# Tuning a minibinder against an ECF sigma factor

The surface covered by this binder was a mostly helical patch of hydrophobic and charged side chains, edged by loops. It belonged to an RNA polymerase sigma-70 factor of the ECF subfamily, from Flavobacteriaceae.

Target sequence: MANQDEFIAKIQEHKGMINKILYLYADSLEERKDLRQEILAAAWKSYPKFENRAKFSTWLYRIGLNVSFMRLRKKERTKSWDTEHTELSTPQSGSLEGKELLAYIMGLLQPIEKSIVMLLIEGYDQQEISEVLGISPGNTRVKIHRLRKKLEDYGVKEIA

Starting binder sequence: MSAVEIFIEFLLEIIDARDGKDDDDDHGKSSSSRSDLFDYLEALAKKSGDDSSMRVIIDFFRF

This is the structural model for those sequences.
Amino acid sequence: MANQDEFIAKIQEHKGMINKILYLYADSLEERKDLRQEILAAAWKSYPKFENRAKFSTWLYRIGLNVSFMRLRKKERTKSWDTEHTELSTPQSGSLEGKELLAYIMGLLQPIEKSIVMLLIEGYDQQEISEVLGISPGNTRVKIHRLRKKLEDYGVKEIA
Amino acid sequence: MSAVEIFIEFLLEIIDARDGKDDDDDHGKSSSSRSDLFDYLEALAKKSGDDSSMRVIIDFFRF
């Protein structure tokens, strides 16, 4: 009871962060509603154990990204069972608007790379990113190196 | 520069800034504030002339 008001207040302070996760990892309004409820439920369930051992934002990122990754893995398993759909065509990207541009650029990235980009922009260093994602600092460095290479390659193709 | 190129350049600059590279001397605190990064991105977007699309991206990550 007493912790519920505290939790709600902290979630409200971090609405922007939750919205970013929803946009990056859910493709429709309905999926975003579902993902939001899953994140809030998981966060509430884990909140008694939080005890301020880390920043609330770092703790919430870890939960939100973990929920998102599990959801994506489940979605991939269902999709691979039904592979008969053909993507008829995608529109040419000759004139991208802001949200379409964001979706296009982030769509070039693997889910964990999207997380790395988001965390870098939020000001997290490599060690903090490792803690949020639950991977080793060495693994983080490798992933960032490969991400840099991928971005450089895309930059060359866009110029050419 | 296209908006795609601008955003890619921005991401590369962030990666370099977070890579532990000492930024001038060997005493630099990584105090490139989040605000400084967004100021840089806004300046880059204005140079390209694709300010409206980049504004949406900037606002998405800023808020």

The binder's helix 1 ran across the target from L101 to R148, helix 2 sat beside target E122, and helix 3 reached target G98, L102 and K20. All structures and binding outcomes here were computed predictions, not measurements.

Each mutant was made from, and compared with, the best design so far, called the reference. Each combined several substitutions, so explanations are inferences. Residues numbered above 63 are the target's; lower numbers are the binder's unless marked otherwise.

## 1. E5Q/D50H/S53D/F63N

E5Q/D50H/S53D/F63N was predicted to improve binding. In helix 3, S53 had hydrogen-bonded to the L96 backbone; D53 bonded to the G98 backbone instead and lay against E97 and G98. Q5 lost a hydrogen bond to I159, but removing a negative charge beside E158 may have helped. H50 made no lasting contact, and N63 only grazed the target. This mutant became the reference.

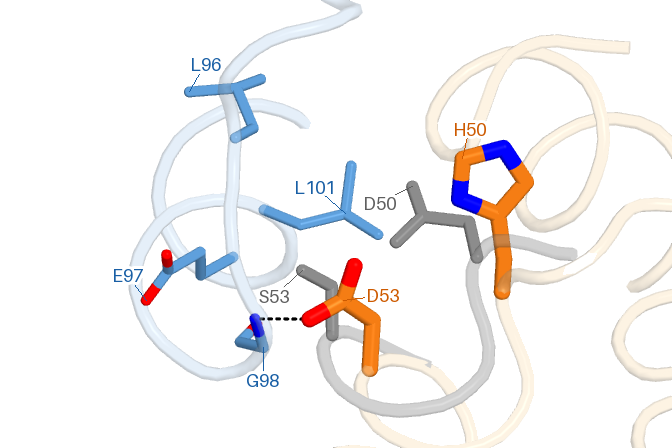
S53D and D50H near target L96, E97, G98 and L101, with old side chains gray, new ones orange and target residues blue. Here and below, any dashes link polar atoms that lie close in one sampled model; the text follows the consensus of the predictions, so the two can differ.

## 2. Q5F/L12Y/G20T/R34Y

The predicted consequence of Q5F/L12Y/G20T/R34Y was greatly weakened binding. L12 had rested on R148, L151 and E152, whereas the bulkier tyrosine missed hydrophobic L151. In helix 2, Y34 could not keep arginine's salt bridge to E122. F5 added contact with G155, apparently too little to compensate.

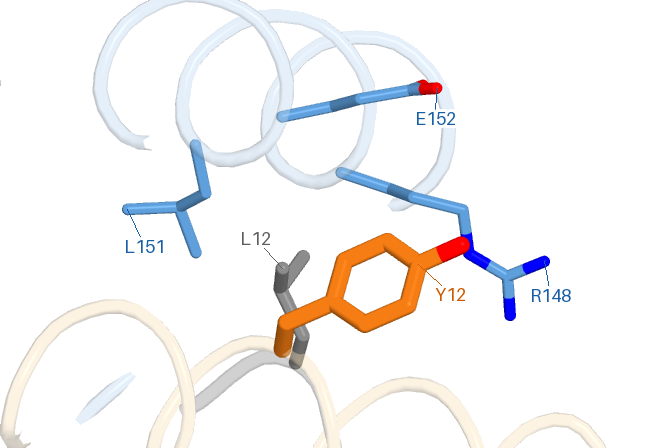
L12Y beside target R148, L151 and E152.

## 3. I8M/D19Y/G20T/R34Y

With I8M/D19Y/G20T/R34Y built in, the binder was expected to be a looser partner. M8 kept I105, L151 and Y154 but lost G155, and the E122 salt bridge vanished again. Y19 reached L120, Q126 and I144 and hydrogen-bonded to the Y124 and D125 backbone, so a wider footprint did not guarantee a better prediction.

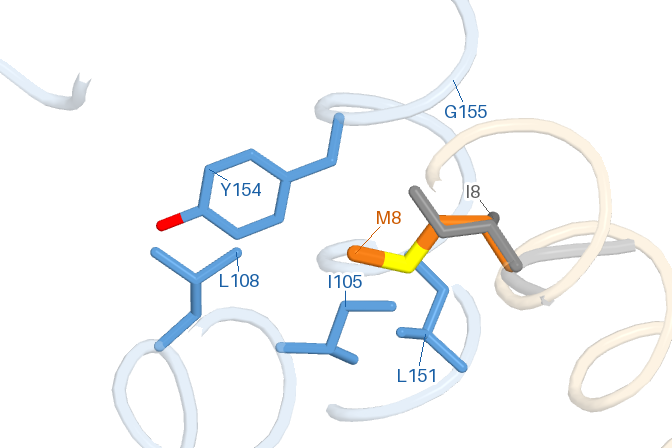
I8M among target I105, L151, Y154 and G155.

## 4. L12M/D16E/R34T/F38V

The L12M/D16E/R34T/F38V mutant was predicted to associate less readily than the reference. In helix 2, T34 traded the E122 salt bridge for a hydrogen bond to the I121 backbone. V38 seemed too short to reach I121 as phenylalanine had, and M12 lost R148.

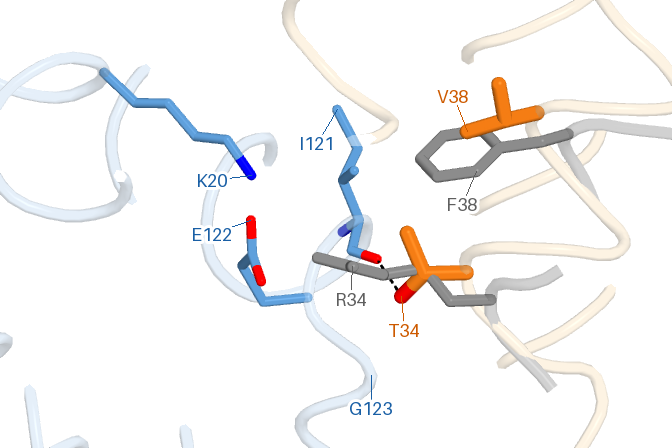
R34T and F38V near target K20, I121 and E122.

## 5. S2H/V4F/R18Y/R34K

S2H/V4F/R18Y/R34K weakened predicted binding. F4 added L108 and Y154 to its contacts, while neighboring I8 lost Y154 and G155, suggesting crowding. Y18 exchanged arginine's hydrogen bond to the L120 backbone for bonding to Q126. K34 kept the E122 salt bridge.

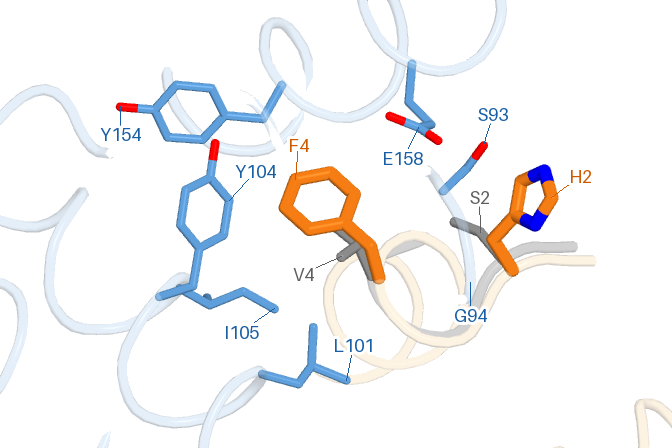
V4F and S2H near target G94, L101, Y104, Y154 and E158.

## 6. A3F/Q5E/I8F/R34G

For A3F/Q5E/I8F/R34G, the computed result was weakened binding. E5 put a negative charge back beside E158, and G34 had no side chain to offer E122. F3 gained I105, but F8 lost G155 and V4 slipped off L101 and E158, perhaps displaced by the new rings.

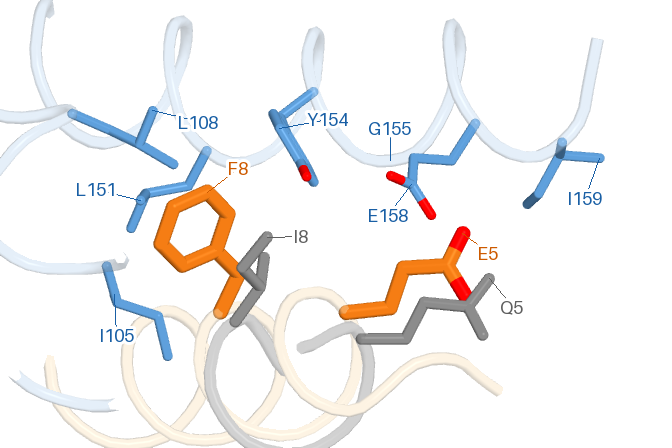
I8F and Q5E near target I105, L151, Y154 and E158.

## 7. I8V/L11R/I14S/D19E

Introducing I8V/L11R/I14S/D19E was expected to make a far looser partner. No reliable bound arrangement emerged, leaving only the old contacts to reason from. L11 had met L151, and I14 had covered L120 and I121. Charged arginine and small, polar serine probably suited these oily sites poorly.

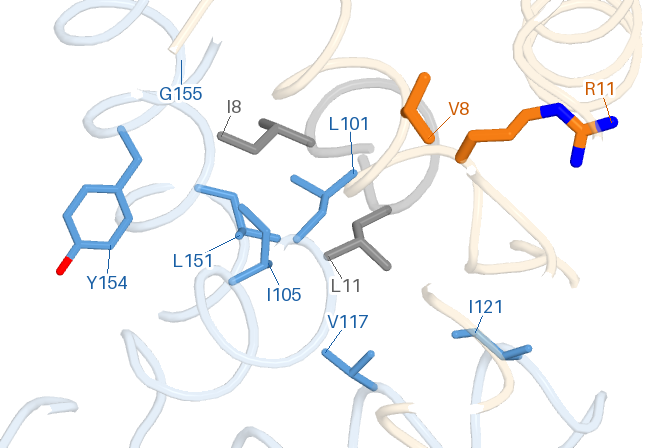
I8V and L11R laid onto the reference pose, near target I105, V117 and L151.

## 8. A3S/L12V/I15V/R34W

In the model, A3S/L12V/I15V/R34W associated much less readily than the reference. Shorter side chains plausibly thinned the packing along helix 1: V12 only brushed L151 and E152, and V15 lost L147. S3 scarcely met L101, while W34 touched G123 instead of pairing with E122.

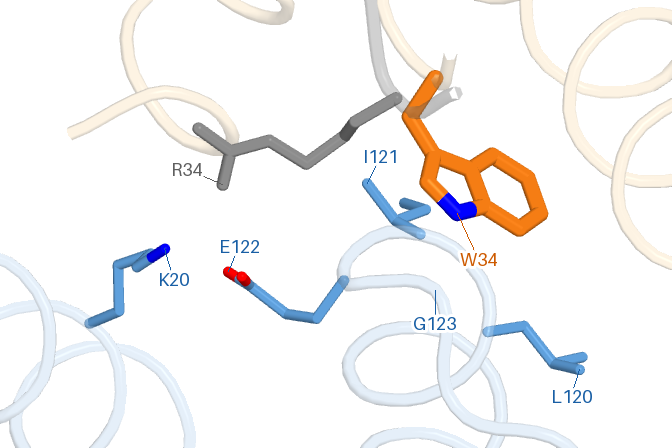
R34W near target I121, E122 and G123.

## 9. F7M/L11A/R18M/D53P

F7M/L11A/R18M/D53P was predicted to weaken binding sharply. M18 still touched L120 but lacked a donor for its backbone. Proline likewise gave up the hydrogen bond from position 53 to G98. M7 shifted from L102 to L101, and A11 met L151 with much less hydrophobic bulk.

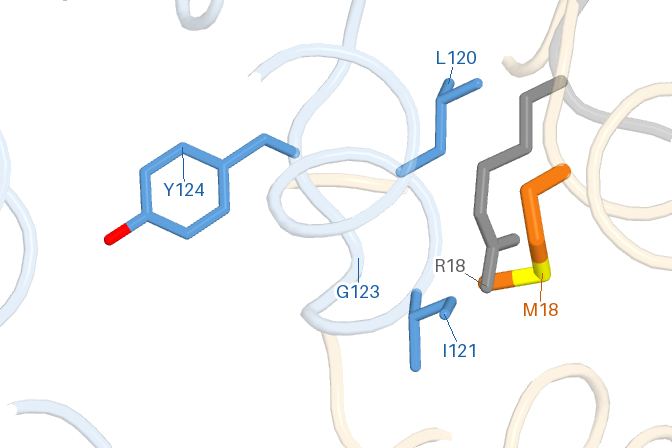
R18M beside target L120, I121 and G123.

## 10. I8V/D19K/D53N/F61I

The modeled effect of I8V/D19K/D53N/F61I was much weaker binding. V8 retained only L151, and I61 in helix 3 lost the ring's contacts with L102 and M106. K19 placed a positive charge near R148, probably a repulsive pairing. N53 preserved the G98 hydrogen bond.

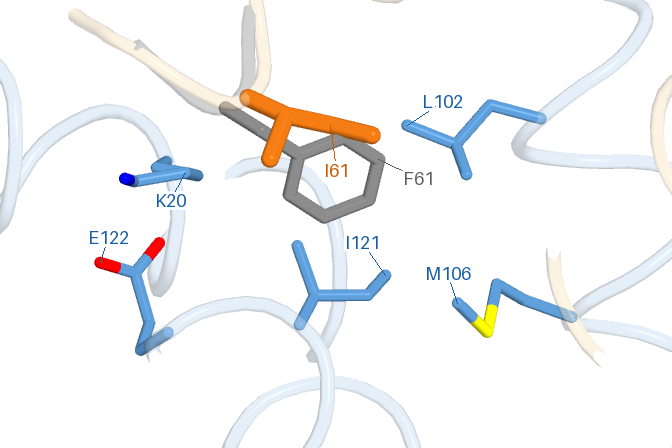
F61I near target K20, L102, M106 and I121.

## 11. A3F/I8Q/R18S/F60S

Carrying A3F/I8Q/R18S/F60S, the binder was expected to be a much looser partner. Its placement was too uncertain to read contacts. Polar groups replaced I8, which had lain among I105, L151 and Y154, and F60, which had covered target K20, Y23 and L102. Both helices may thus have lost hydrophobic anchors.

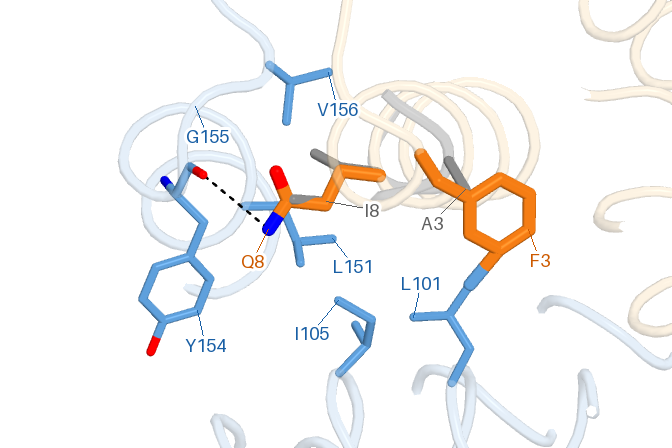
I8Q and A3F near target L101, I105, L151 and Y154.

## 12. L12P/I14A/F60Y/F61R

The L12P/I14A/F60Y/F61R mutant was predicted to associate far less readily than the reference. The model found no convincing pose. Proline likely disrupted helix 1, alanine offered less to L120 and I121, and arginine brought charge where F61 had met L102, M106 and I121.

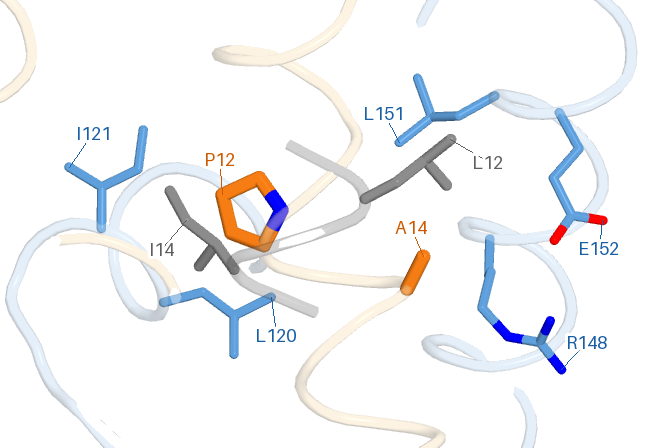
I14A and L12P laid onto the reference pose, near target L120, I121, R148 and L151.

## 13. S2H/I15L/R34K/V56K

S2H/I15L/R34K/V56K was computed to weaken binding. L15 kept L147 and R148 and added a hydrogen bond from its backbone to R148, while K34 still paired with E122. In helix 3, K56 lost valine's contact with K99, perhaps through charge repulsion. These modest changes did not clearly explain the result.

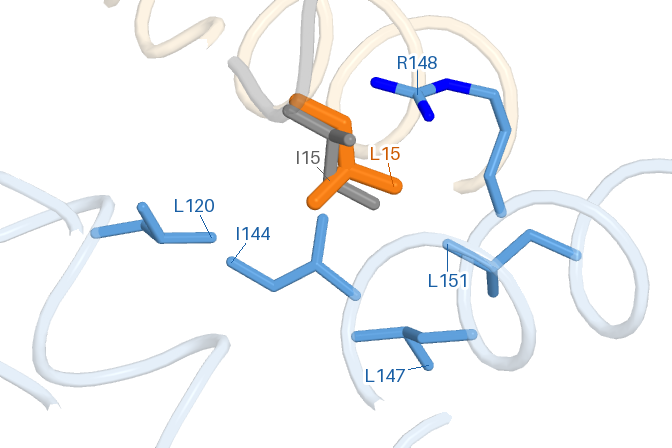
I15L beside target I144, L147 and R148.

## 14. Q5F/I8H/L11W/D53T

The predicted outcome of Q5F/I8H/L11W/D53T was severely weakened binding. W11 reached beyond L151 to I105, M106, L109 and V117, but V4 lost L101 and I105, as though the large ring had shifted helix 1. H8 hydrogen-bonded to the L151 backbone yet left I105, and T53 lost the G98 bond.

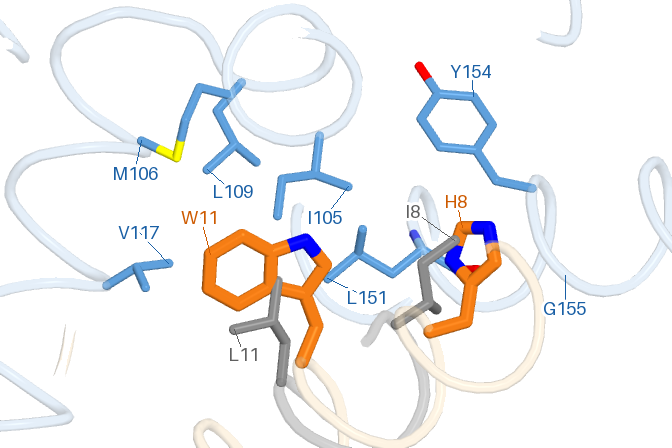
I8H and L11W among target I105, M106, V117, L151 and Y154.

## 15. F10L/I14Q/F61H/N63D

Adding F10L/I14Q/F61H/N63D was expected to give a far looser partner. No trustworthy complex was obtained. I14 and F61 had both rested on I121 from different helices, so making both more polar plausibly undermined that shared hydrophobic site.

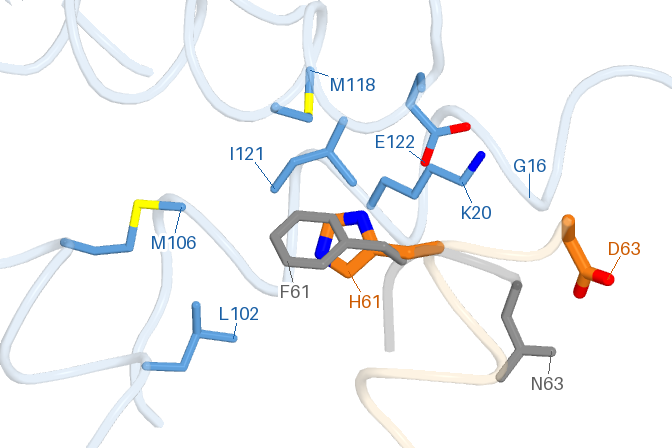
F61H and N63D near target G16, K20, L102 and I121.

## 16. I8L/I14V/D19E/R34K

The I8L/I14V/D19E/R34K mutant was predicted to associate more readily than the reference. D19 had only skimmed Q126, but the longer glutamate formed a salt bridge with R148. V14 retained L120 and I121, and K34 retained its E122 salt bridge. L8 held I105 and Y154 while giving up L151 and G155. Nearby, R18 and K21 gained hydrogen bonds to the I121 and G123 backbone, respectively.

D19E and R34K had each appeared in poorer mutants, so the gain belonged to the combination. This mutant became the reference.

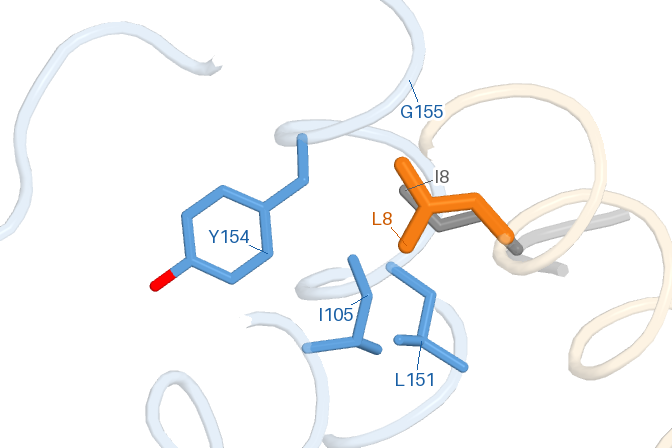
I8L among target I105, L151, Y154 and G155.

## 17. A3V/L12Y/I15Y/D16L

A3V/L12Y/I15Y/D16L greatly weakened predicted binding. L16 could not keep aspartate's salt bridge with R148. Y12 lost L151 and E152, and Y15 left L147 and R148 for I144. The rings seemed to fit this stretch less well than the aliphatic side chains had.

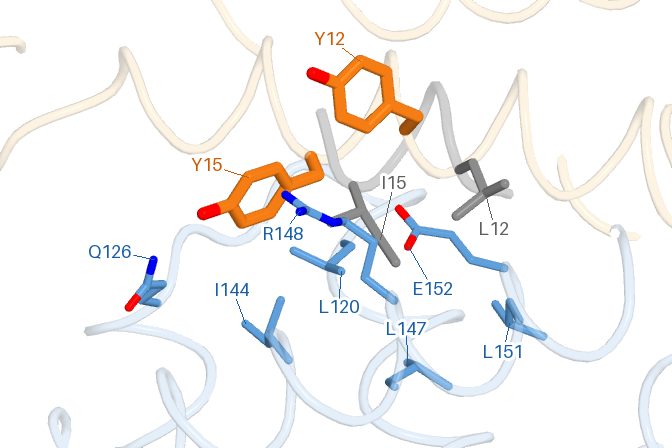
I15Y and L12Y near target I144, L147, R148 and L151.

## 18. F7I/L8M/K21Q/D22L

For F7I/L8M/K21Q/D22L, the modeled consequence was weakened binding. The smaller I7 lost L102, and M8 exchanged I105 for L151. At the far end of helix 1, Q21 lost lysine's G123 hydrogen bond and its contact with D125, perhaps for lack of reach and charge. The reference stood.

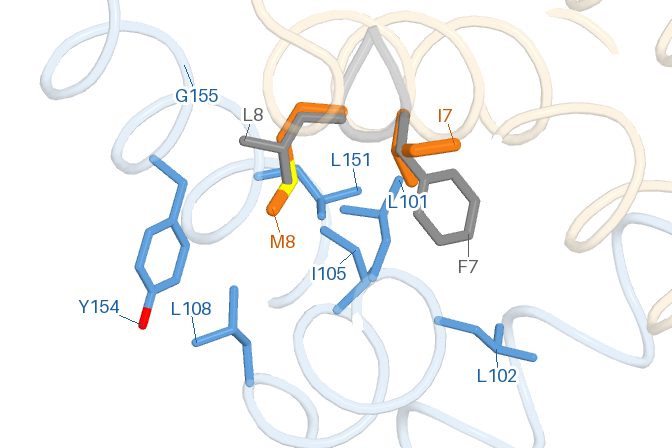
L8M and F7I near target L102, I105, L151 and Y154.

## The resulting design

Mutant 16 was the best overall, carrying E5Q/I8L/I14V/D19E/R34K/D50H/S53D/F63N relative to the start. It was predicted to bind far better than the starting design, with a confidently modeled interface.

Final binder sequence: MSAVQIFLEFLLEVIDAREGKDDDDDHGKSSSSKSDLFDYLEALAKKSGHDSDMRVIIDFFRN

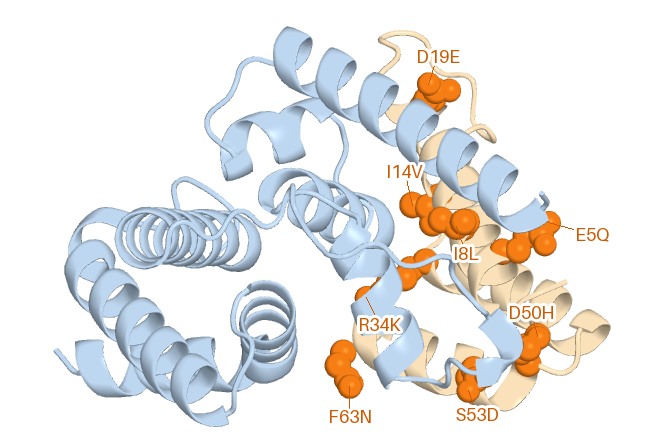
The final complex, with the target pale blue, the binder pale orange and side chains that differ from the start as orange spheres.

## What this target wants from a binder

The predictions favored a hydrophobic face on helix 1. V4, F7 and L8 covered the target around L101, L102, I105 and Y154; L11, L12 and I15 covered L147 and L151; and isoleucine or valine at position 14 covered L120 and I121. Phenylalanines at positions 38, 60 and 61 extended this packing to target I121, L102 and Y23.

Around that core, the favored designs matched charges: D16 and E19 faced R148, lysine or arginine at 34 faced E122, and neutral Q5 sat beside E158. R18, K21 and D53 supplied hydrogen bonds to the target's backbone.

The predictions argued against polar or charged side chains at positions 8, 11, 14, 60 and 61, bulky rings at 8, 11, 12 and 15, and proline within the helices. Shrinking the side chains at 8, 11, 12 or 15, removing the positive charge at 34, or adding one at 19 also accompanied weaker predicted binding. Because no substitution was tested alone, these preferences describe trends across combinations.